Editing a minibinder against a YadA C-terminal domain-containing protein

The starting design is an 80-residue minibinder that lays its first strand alongside a strand of its target, a bacterial YadA C-terminal domain-containing protein. All structures and binding changes here are computed from predicted interfaces, not measured.

Target sequence: MRQALADTSPKVGANSRQLANHEGRIQSLESTSSSKFADLNKQVDDNRKRAGAGIAGVAAIANIPQVIQGQTFAVGAGVGNTDGESALAVGFSARATENVVVNAFVSNDT

Starting design: DNNYTLIIIEILFANGSEVTVIIGKGGGRVRITIIVKRVKDGVVSVEVETVDAPEDDEEKIRETMLKILKITMELVKANQ

Co-folded model of the target and the binder:
């Protein structure tokens, strides 16, 4: 009877260590999963804000008057608003060579 | 930094080819979209590539800018 208890004691110790290992692995997985979910949520939110600001910026650029037509150099500015996002844009156009025209626009949300 | 900045660069070539670069910055990240329209012998092809990286990833941003320059110079040569 005492020998039977002694015979099971190492197995209880091994199972207890394995259970503690699994608990630690579960806690690590929960922490990792929570951290990854938070990172993903932030990434999704940042992407949504960037997309919204980008759409407002494009709207601002589209409202810049057609100052680049038929000129060697032109500048302009515009504003845009989409879904509560606002942006201000400035732009220029230049004929760099007879075969190349470069347009550049910068927009920042307000 | 809560501001979002959009930069659009358009390079228009006499044969109708075009390079468009769209750079969006915000939330500590940068997204660079490269749209290349190539016109040759009446055939038009369009390629789009997007690079999204942390704004402090200088190597990735430099690599992307060098790619844009390479494509632009190829089109400059093709339009001479």
């Amino acid at each position: 009877m005492r020998q039977a208890l002694a015979d099971t004691s190492p197995k209880v110790g091994a199972n207890s260590r394995q259970l503690a290992n699994h608990e630690g692995r579960i806690q690590s997985l929960e922490s990792t999963s929570s951290s990854k979910f938070a990172d993903l949520n932030k990434q999704v939110d940042d992407n949504r804000k960037r997309a919204g600001a980008g759409i407002a910026g494009v709207a601002a650029i589209a409202n810049i008057p057609q100052v680049i037509q038929g000129q060697t150099f032109a500048v302009g500015a515009g504003v845009g608003n989409t879904d509560g996002e606002s942006a201000l844009a400035v732009g220029f156009s230049a004929r760099a060579t007879e075969n190349v025209v470069v347009n550049a626009f910068v927009s920042n949300d307000t | 930094d809560n501001n979002y900045t959009l930069i659009i660069i358009e390079i228009l070539f006499a044969n109708g080819s075009e390079v468009t670069v769209i750079i969006g910055k915000g939330g500590g990240r940068v997204r660079i979209t490269i749209i290349v329209k190539r016109v040759k012998d009446g055939v038009v092809s369009v390629e789009v590539e997007t690079v999204d990286a942390p704004e402090d990833d200088e190597e990735k941003i430099r690599e992307t800018m060098l790619k844009i320059l390479k494509i632009t110079m190829e089109l400059v040569k093709a339009n001479q």

The binder's Tyr4, Leu6, Ile8, Glu10, Leu12 and Ala14 form backbone hydrogen bonds with the target's Asp109, Ser107, Phe105, Asn103, Val101 and Asn99, respectively. Tyr4, Leu6 and Ile8 also reach a helical stretch of the target running from Lys49 to Ile61, while the binder's Ile7 and Phe13 rest against target Val106 and Val100.

Every edit is to the binder. Each candidate is made from the baseline, the best design so far, and its edits are kept only if it is predicted to improve on it.

Problem: Is Asp52Met with Asn79Asp a predicted gain or loss for binding?

Solution: Seemingly neither; a wash. Binder position 52, on the fourth strand, has no lasting contact with the target before or after. Asn79, in the binder's helix, has a hydrogen bond involving backbone with target Asn99, whereas aspartate only grazes that residue. The bond appears dispensable.

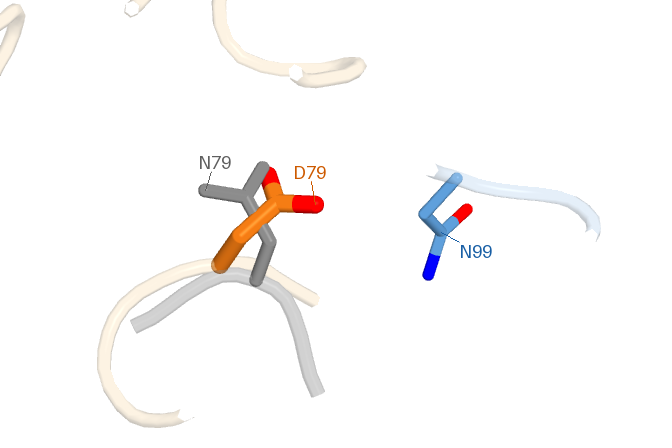
Asn79Asp beside target Asn99, with the old side chain gray, the new one orange and the target's residues blue. These views use one predicted model apiece and draw its polar contacts as dashes; the text follows the consensus of the predictions, so the two can differ.

Problem: Is Tyr4Lys with Glu10Phe expected to enhance affinity, reduce it or leave it alone?

Solution: It is predicted to reduce affinity. Tyr4 lies against target Lys49, Arg50, Ala53 and Asp109, and Glu10 hydrogen-bonds to target Asn103. The candidate cannot be placed reliably, so its contacts are unknown. Lysine would bring positive charge to an already positive patch, and phenylalanine lacks a polar group for Asn103, but either edit could be responsible.

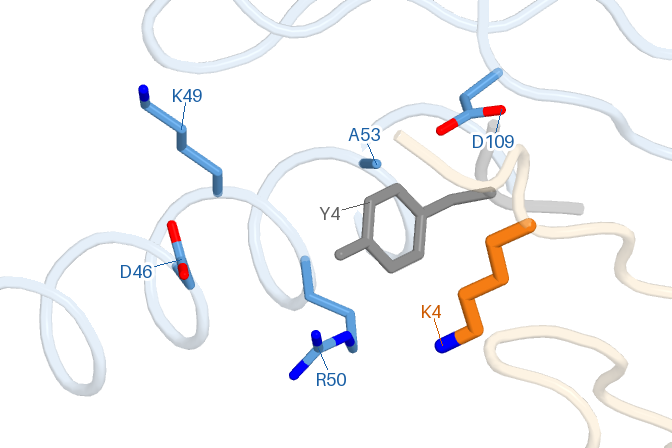
Tyr4Lys with target Lys49, Arg50, Ala53 and Asp109.

Problem: What is the verdict on Arg29Tyr: tighter, looser or the same?

Solution: About the same, by prediction. Arginine and tyrosine alike, on the binder's third strand, only brush target Arg50. Removing a positive charge near another might help in principle, but this contact is probably too marginal to matter.

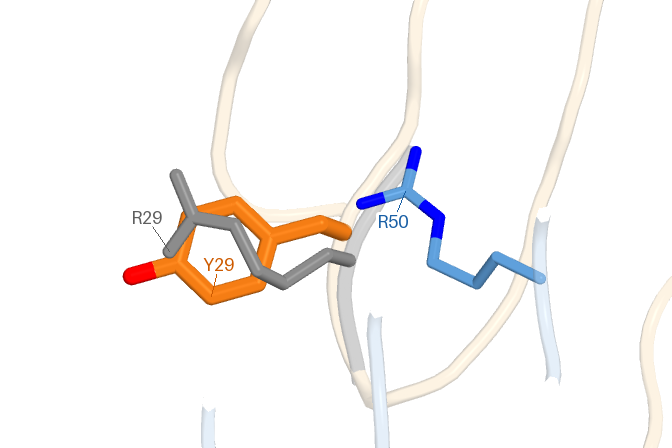
Arg29Tyr near target Arg50.

Problem: Does Glu10Ala with Phe13Gln gain or lose affinity against the baseline?

Solution: It loses a great deal of predicted affinity, and no dependable bound arrangement emerges. Alanine cannot reproduce the side-chain hydrogen bond from Glu10 to target Asn103, and glutamine is a polar substitute for the ring that covers target Val100. Both losses are plausible causes, and this pair cannot separate them.

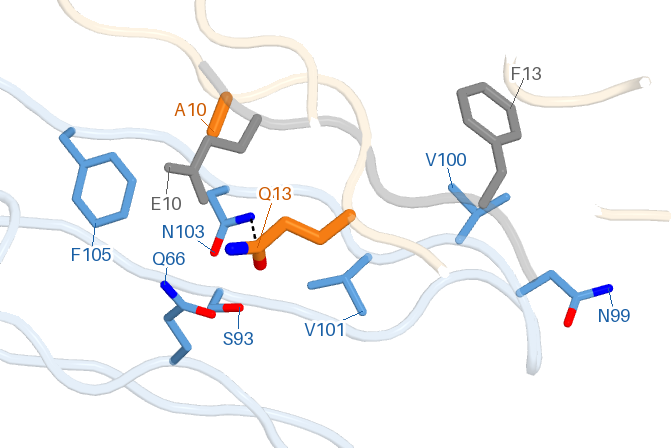
Glu10Ala and Phe13Gln with nearby target residues, including Val100, Val101, Asn103 and Phe105.

Problem: How would you judge Asn79Ser for binding the target?

Solution: Neutral; computed binding is flat. The shorter serine gives up the hydrogen bond to target Asn99 and hardly meets it. As with aspartate, this suggests that the binder's helix contributes little through this position.

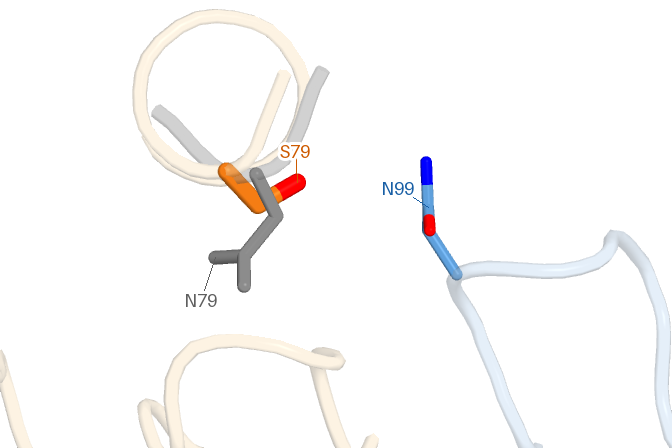
Asn79Ser beside target Asn99.

Problem: How does Leu12Phe with Asp52Gln compare with the baseline?

Solution: It matches the baseline closely in predicted affinity. Phenylalanine keeps both the backbone pairing and the side-chain contact that Leu12 has with target Val101, so the larger ring seems to fit without adding anything. Binder position 52 again makes no stable contact.

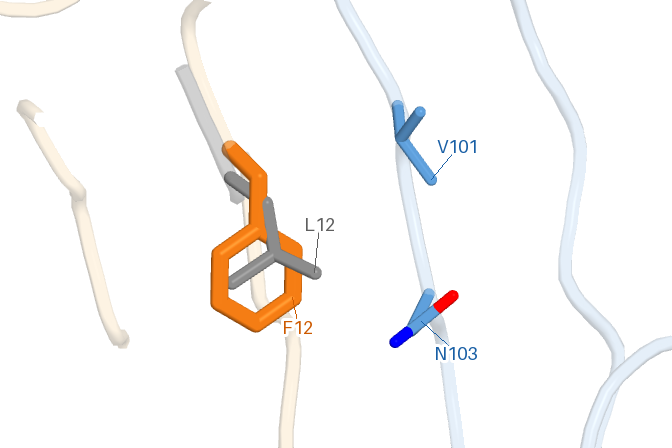
Leu12Phe with target Val101 and Asn103.

Problem: Do you expect a gain or a loss from Ile8Ser?

Solution: A predicted loss. Ile8, midway along the binder's pairing strand, nestles against target Ile61 and Phe105 and bonds to the backbone of Phe105. With serine, the model finds no convincing placement. A small polar side chain probably leaves this hydrophobic surface poorly covered, and serine also favors a strand less than isoleucine does.

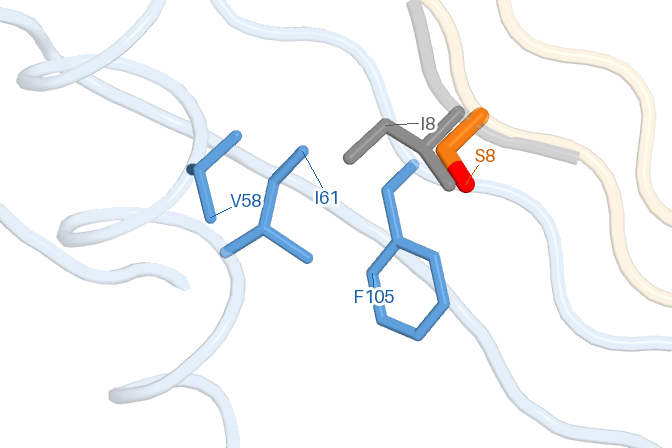
Ile8Ser facing target Val58, Ile61 and Phe105.

Problem: How would you classify the effect of Ile8Val with Leu12Gln on affinity?

Solution: Neutral in the model. Valine preserves the contacts of Ile8 with target Ile61 and Phe105, which suggests that a branched hydrophobic side chain suffices even when slightly smaller. Gln12 stops leaning on target Val101 but keeps the backbone hydrogen bond.

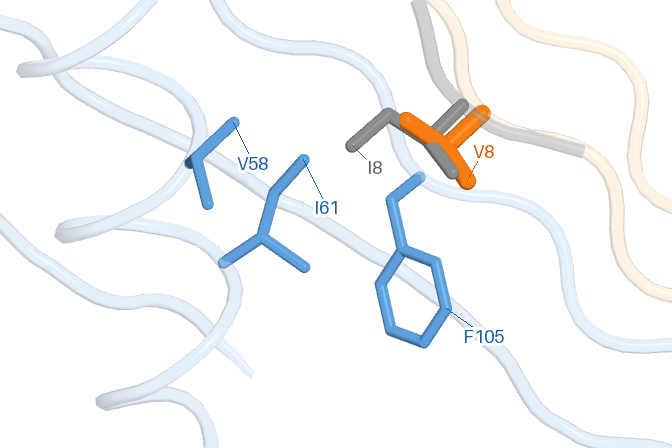
Ile8Val facing target Val58, Ile61 and Phe105.

Problem: Does Leu12Arg make binding tighter, looser or no different?

Solution: No different to speak of, as computed. Arginine also loses the side-chain contact with target Val101 while retaining the backbone bond. With aromatic, polar and charged replacements all tolerated, binder position 12 appears to work mainly through its backbone.

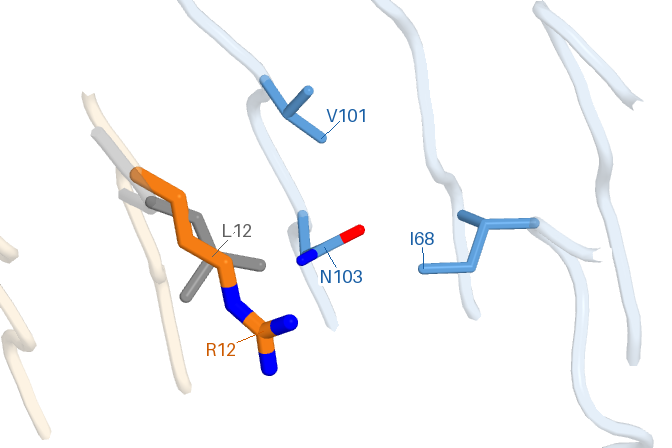
Leu12Arg with target Ile68, Val101 and Asn103.

Problem: Does Asp1Ala with Asn2Ile gain or lose affinity?

Solution: It gains predicted affinity and becomes the baseline. In the binder's opening loop, Asp1 has no persistent contact and Asn2 only skims target Asp109. Now Ala1 rests on target Thr110, while Ile2 lies against target Lys49, Arg50 and Ala53 and makes a hydrogen bond involving backbone with Asp109.

Nearby, binder Asn3 gains a similar bond to Asp109, Tyr4 trades its packing against Asp109 for target Gly54, and Leu6 reaches target Ile61. The stems of lysine and arginine offer nonpolar surface that suits isoleucine, and alanine removes a negative charge near Asp109. The pair probably anchors a loose end, though neither edit can be credited alone.

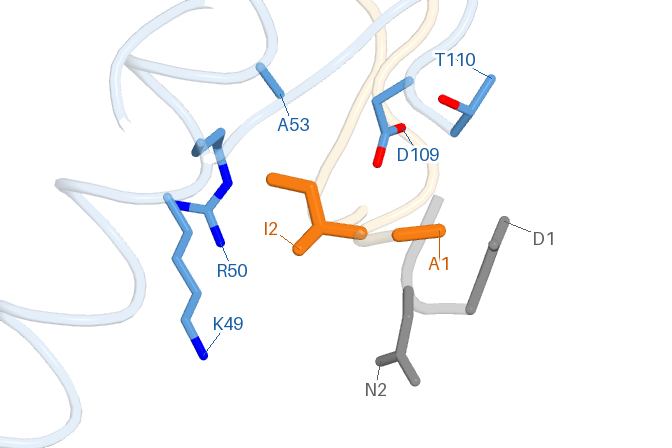
Asp1Ala and Asn2Ile with target Lys49, Arg50, Ala53, Asp109 and Thr110.

Problem: What verdict would you give Ile2Val with Leu6Tyr?

Solution: Very unfavorable; predicted binding falls sharply. Val2 loses the hold Ile2 has on the target helix and scarcely reaches target Asp109. Tyr6 keeps its backbone bond to target Ser107, but exchanges the leucine's contacts with target Gly57, Val58 and Ile61 for contact with Gly54 and a hydrogen bond to the backbone of Arg50.

Binder Asn3 also loses its bond to Asp109, Tyr4 leaves Gly54, and Arg31 comes near the like-charged target Arg50. The ring may be too bulky here, the valine too short, or both.

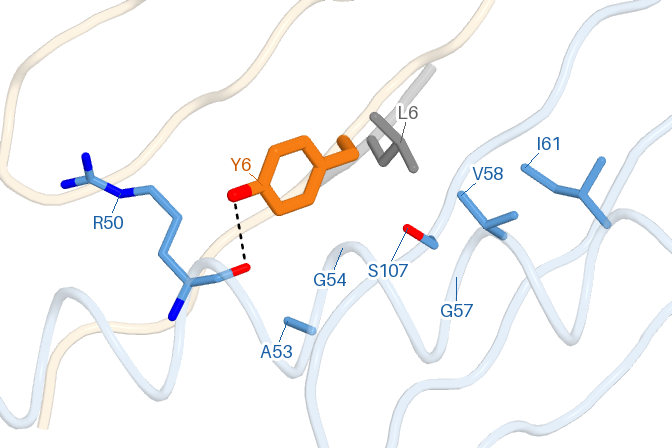
Leu6Tyr with target Arg50, Gly54, Gly57, Val58, Ile61 and Ser107.

Problem: Where does Leu6Ile stand relative to the baseline?

Solution: About level in modelled affinity, so leucine stays. Isoleucine keeps the backbone bond to target Ser107 and sits over target Gly54 and Gly57, where leucine covers Gly57, Val58 and Ile61. One nonpolar contact patch seems to substitute for another.

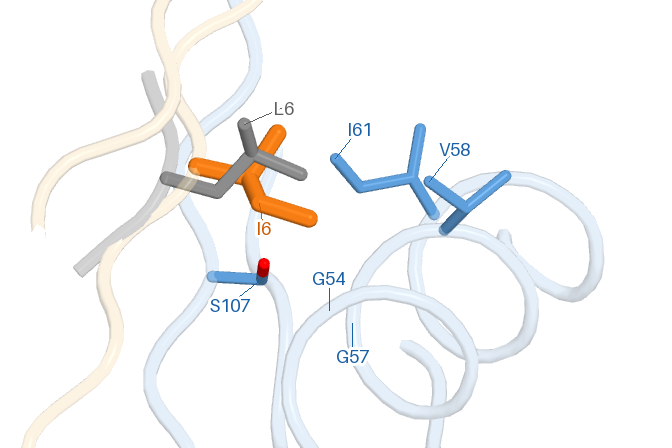
Leu6Ile with target Gly54, Gly57, Val58, Ile61 and Ser107.

Problem: Is Val43Lys a gain or a loss?

Solution: Seemingly neither, according to the prediction. This position on the binder's fourth strand engages the target with neither side chain, so the new charge presumably has nothing there to attract or repel.

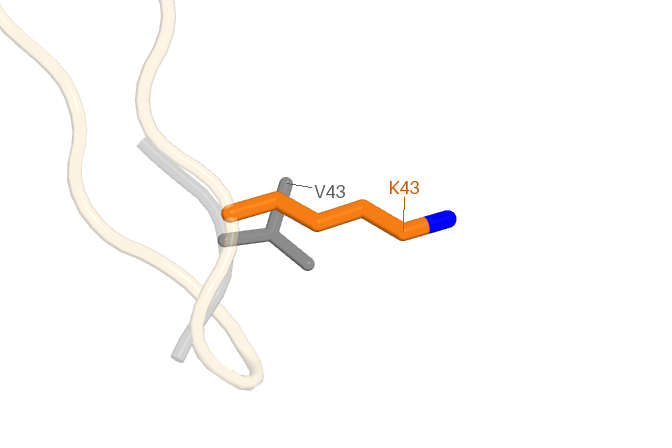
Val43Lys, with no target residue close enough to be drawn.

Problem: Would you class Glu10Thr with Gly26Leu as affinity-enhancing, affinity-reducing or neutral?

Solution: Affinity-enhancing in the model, and both edits enter the baseline. Thr10 keeps the backbone and side-chain hydrogen bonds that glutamate makes with target Asn103. On the binder's second strand, Leu26 reaches target Arg50, where glycine has no regular contact. Binder Asn3 gains a hydrogen bond to target Asn108, while Ile8 loses its side-chain contact with target Phe105.

Threonine suits strands well, and leucine adds nonpolar cover for the arginine's stem. Either or both may explain the gain.

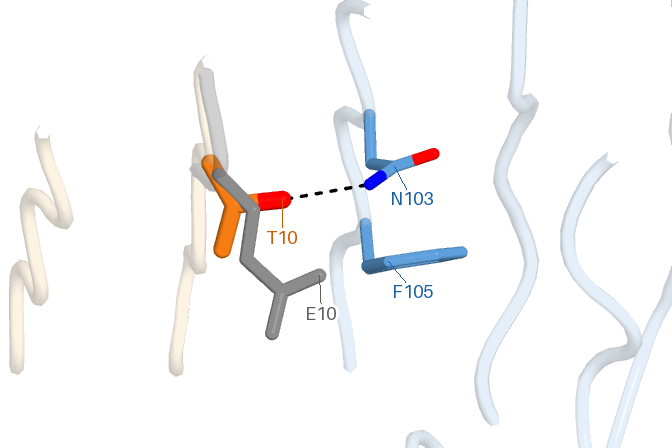
Glu10Thr with target Asn103 and Phe105.

Problem: Is binding tighter, looser or the same after Leu6Trp with Ile9His?

Solution: Much looser, by prediction, with no trustworthy docked structure. Leu6 fits against target Gly57, Val58 and Ile61, whereas Ile9 only glances off target Asn103 and Ala104. Tryptophan may crowd the helix, which would agree with the tyrosine candidate. However, histidine could disturb the binder's own strand, and neither large ring at position 6 is tested alone.

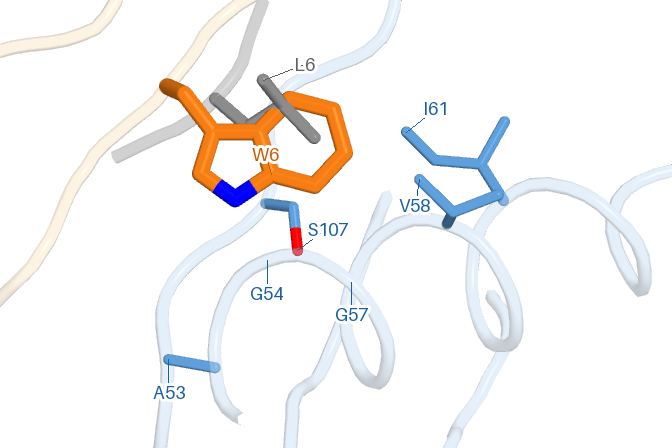
Leu6Trp with target Ala53, Gly54, Gly57, Val58, Ile61 and Ser107.

Problem: Does Ala1Asp with Thr10Glu gain or lose affinity against the baseline?

Solution: It loses predicted affinity. Ala1 lies against target Asp109 and Thr110; aspartate keeps the Thr110 contact but brings its negative charge close to Asp109. Glu10 bonds to target Asn103 just as threonine does, so the contacts show no penalty there. Repulsion at the binder's tip is a reasonable inference, though the two reversions are not separated.

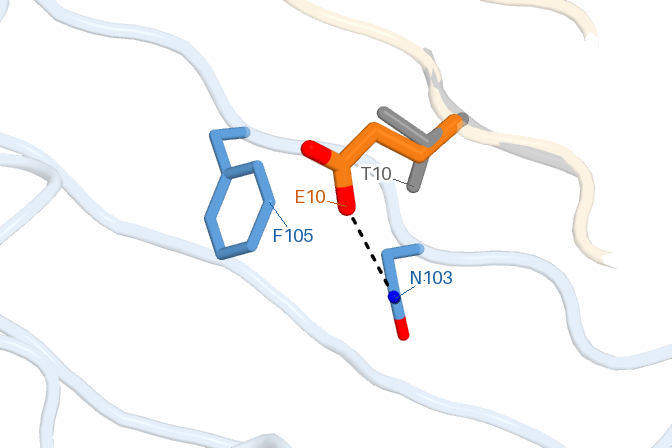
Thr10Glu with target Asn103 and Phe105.

Problem: What is your verdict on Leu6Ile, now that the baseline carries Thr10 and Leu26?

Solution: Favorable; computed binding goes up, and Ile6 joins the baseline. As before, contact shifts from target Gly57, Val58 and Ile61 to Gly54 and Gly57, with the Ser107 backbone bond intact. Binder Ile2 also loses touch with target Lys49. These contacts do not explain why a previously neutral edit now helps; its value may depend on the surrounding design.

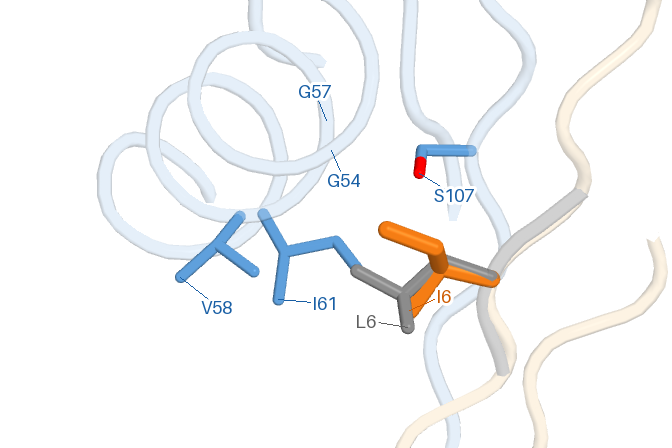
Leu6Ile with target Gly54, Gly57, Val58, Ile61 and Ser107.

Problem: How does Leu66Glu compare with the baseline?

Solution: It is predicted to match it closely and is not kept. Neither side chain at this position in the binder's helix holds any contact with the target. Binder Ile2 regains target Lys49 without evident benefit.

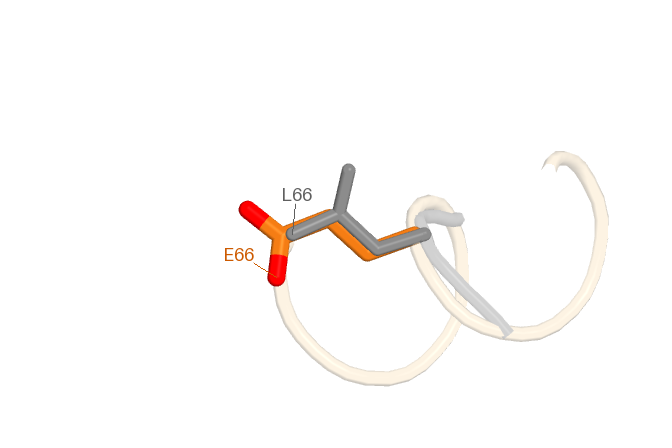
Leu66Glu, with no target residue near enough to be shown.

The best design overall carries Asp1Ala, Asn2Ile, Leu6Ile, Glu10Thr and Gly26Leu. It is predicted to bind far better than the starting design, and its interface is modelled with confidence.

Final design: AINYTIIIITILFANGSEVTVIIGKLGGRVRITIIVKRVKDGVVSVEVETVDAPEDDEEKIRETMLKILKITMELVKANQ

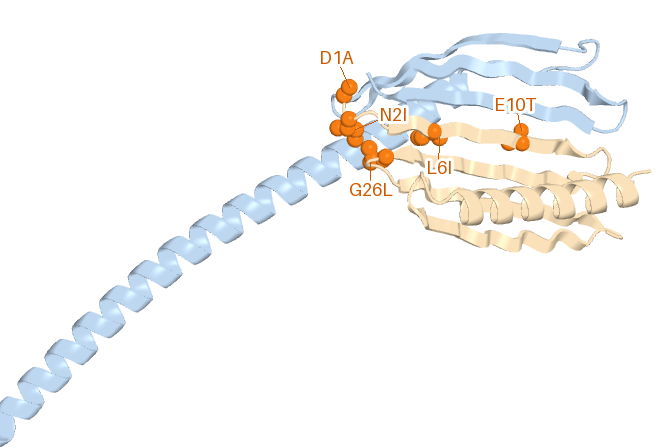
The final complex, with the target pale blue, the binder pale orange and the side chains that differ from the start as orange spheres.

What does this target want from a binder? The predictions favor a strand that pairs with the target from Asn99 to Asp109, through the backbone of binder positions 4, 6, 8, 10, 12 and 14. Toward the target helix, they favor compact hydrophobic side chains: isoleucine at 6, over Gly54 and Gly57, and isoleucine or valine at 8, against Ile61. The best design also keeps Tyr4 against target Ala53 and Gly54, a hydrogen-bonding threonine at 10 for Asn103, and hydrophobic residues at 7, 11 and 13 against Val106, Val102 and Val100.

At the end of the interface, the predictions favor an uncharged residue at binder position 1 beside target Asp109, and nonpolar cover for target Arg50 from Ile2 and Leu26, though these benefits come from paired edits. The side chains at binder positions 12, 29, 43, 52, 66 and 79 appear to matter little among those tried.

The clearest thing to avoid is a small polar residue such as serine at binder position 8. Paired edits also caution against large rings at 6, negative charge at 1, a shorter side chain at 2, lysine at 4, a nonpolar residue at 10, histidine at 9 and glutamine at 13.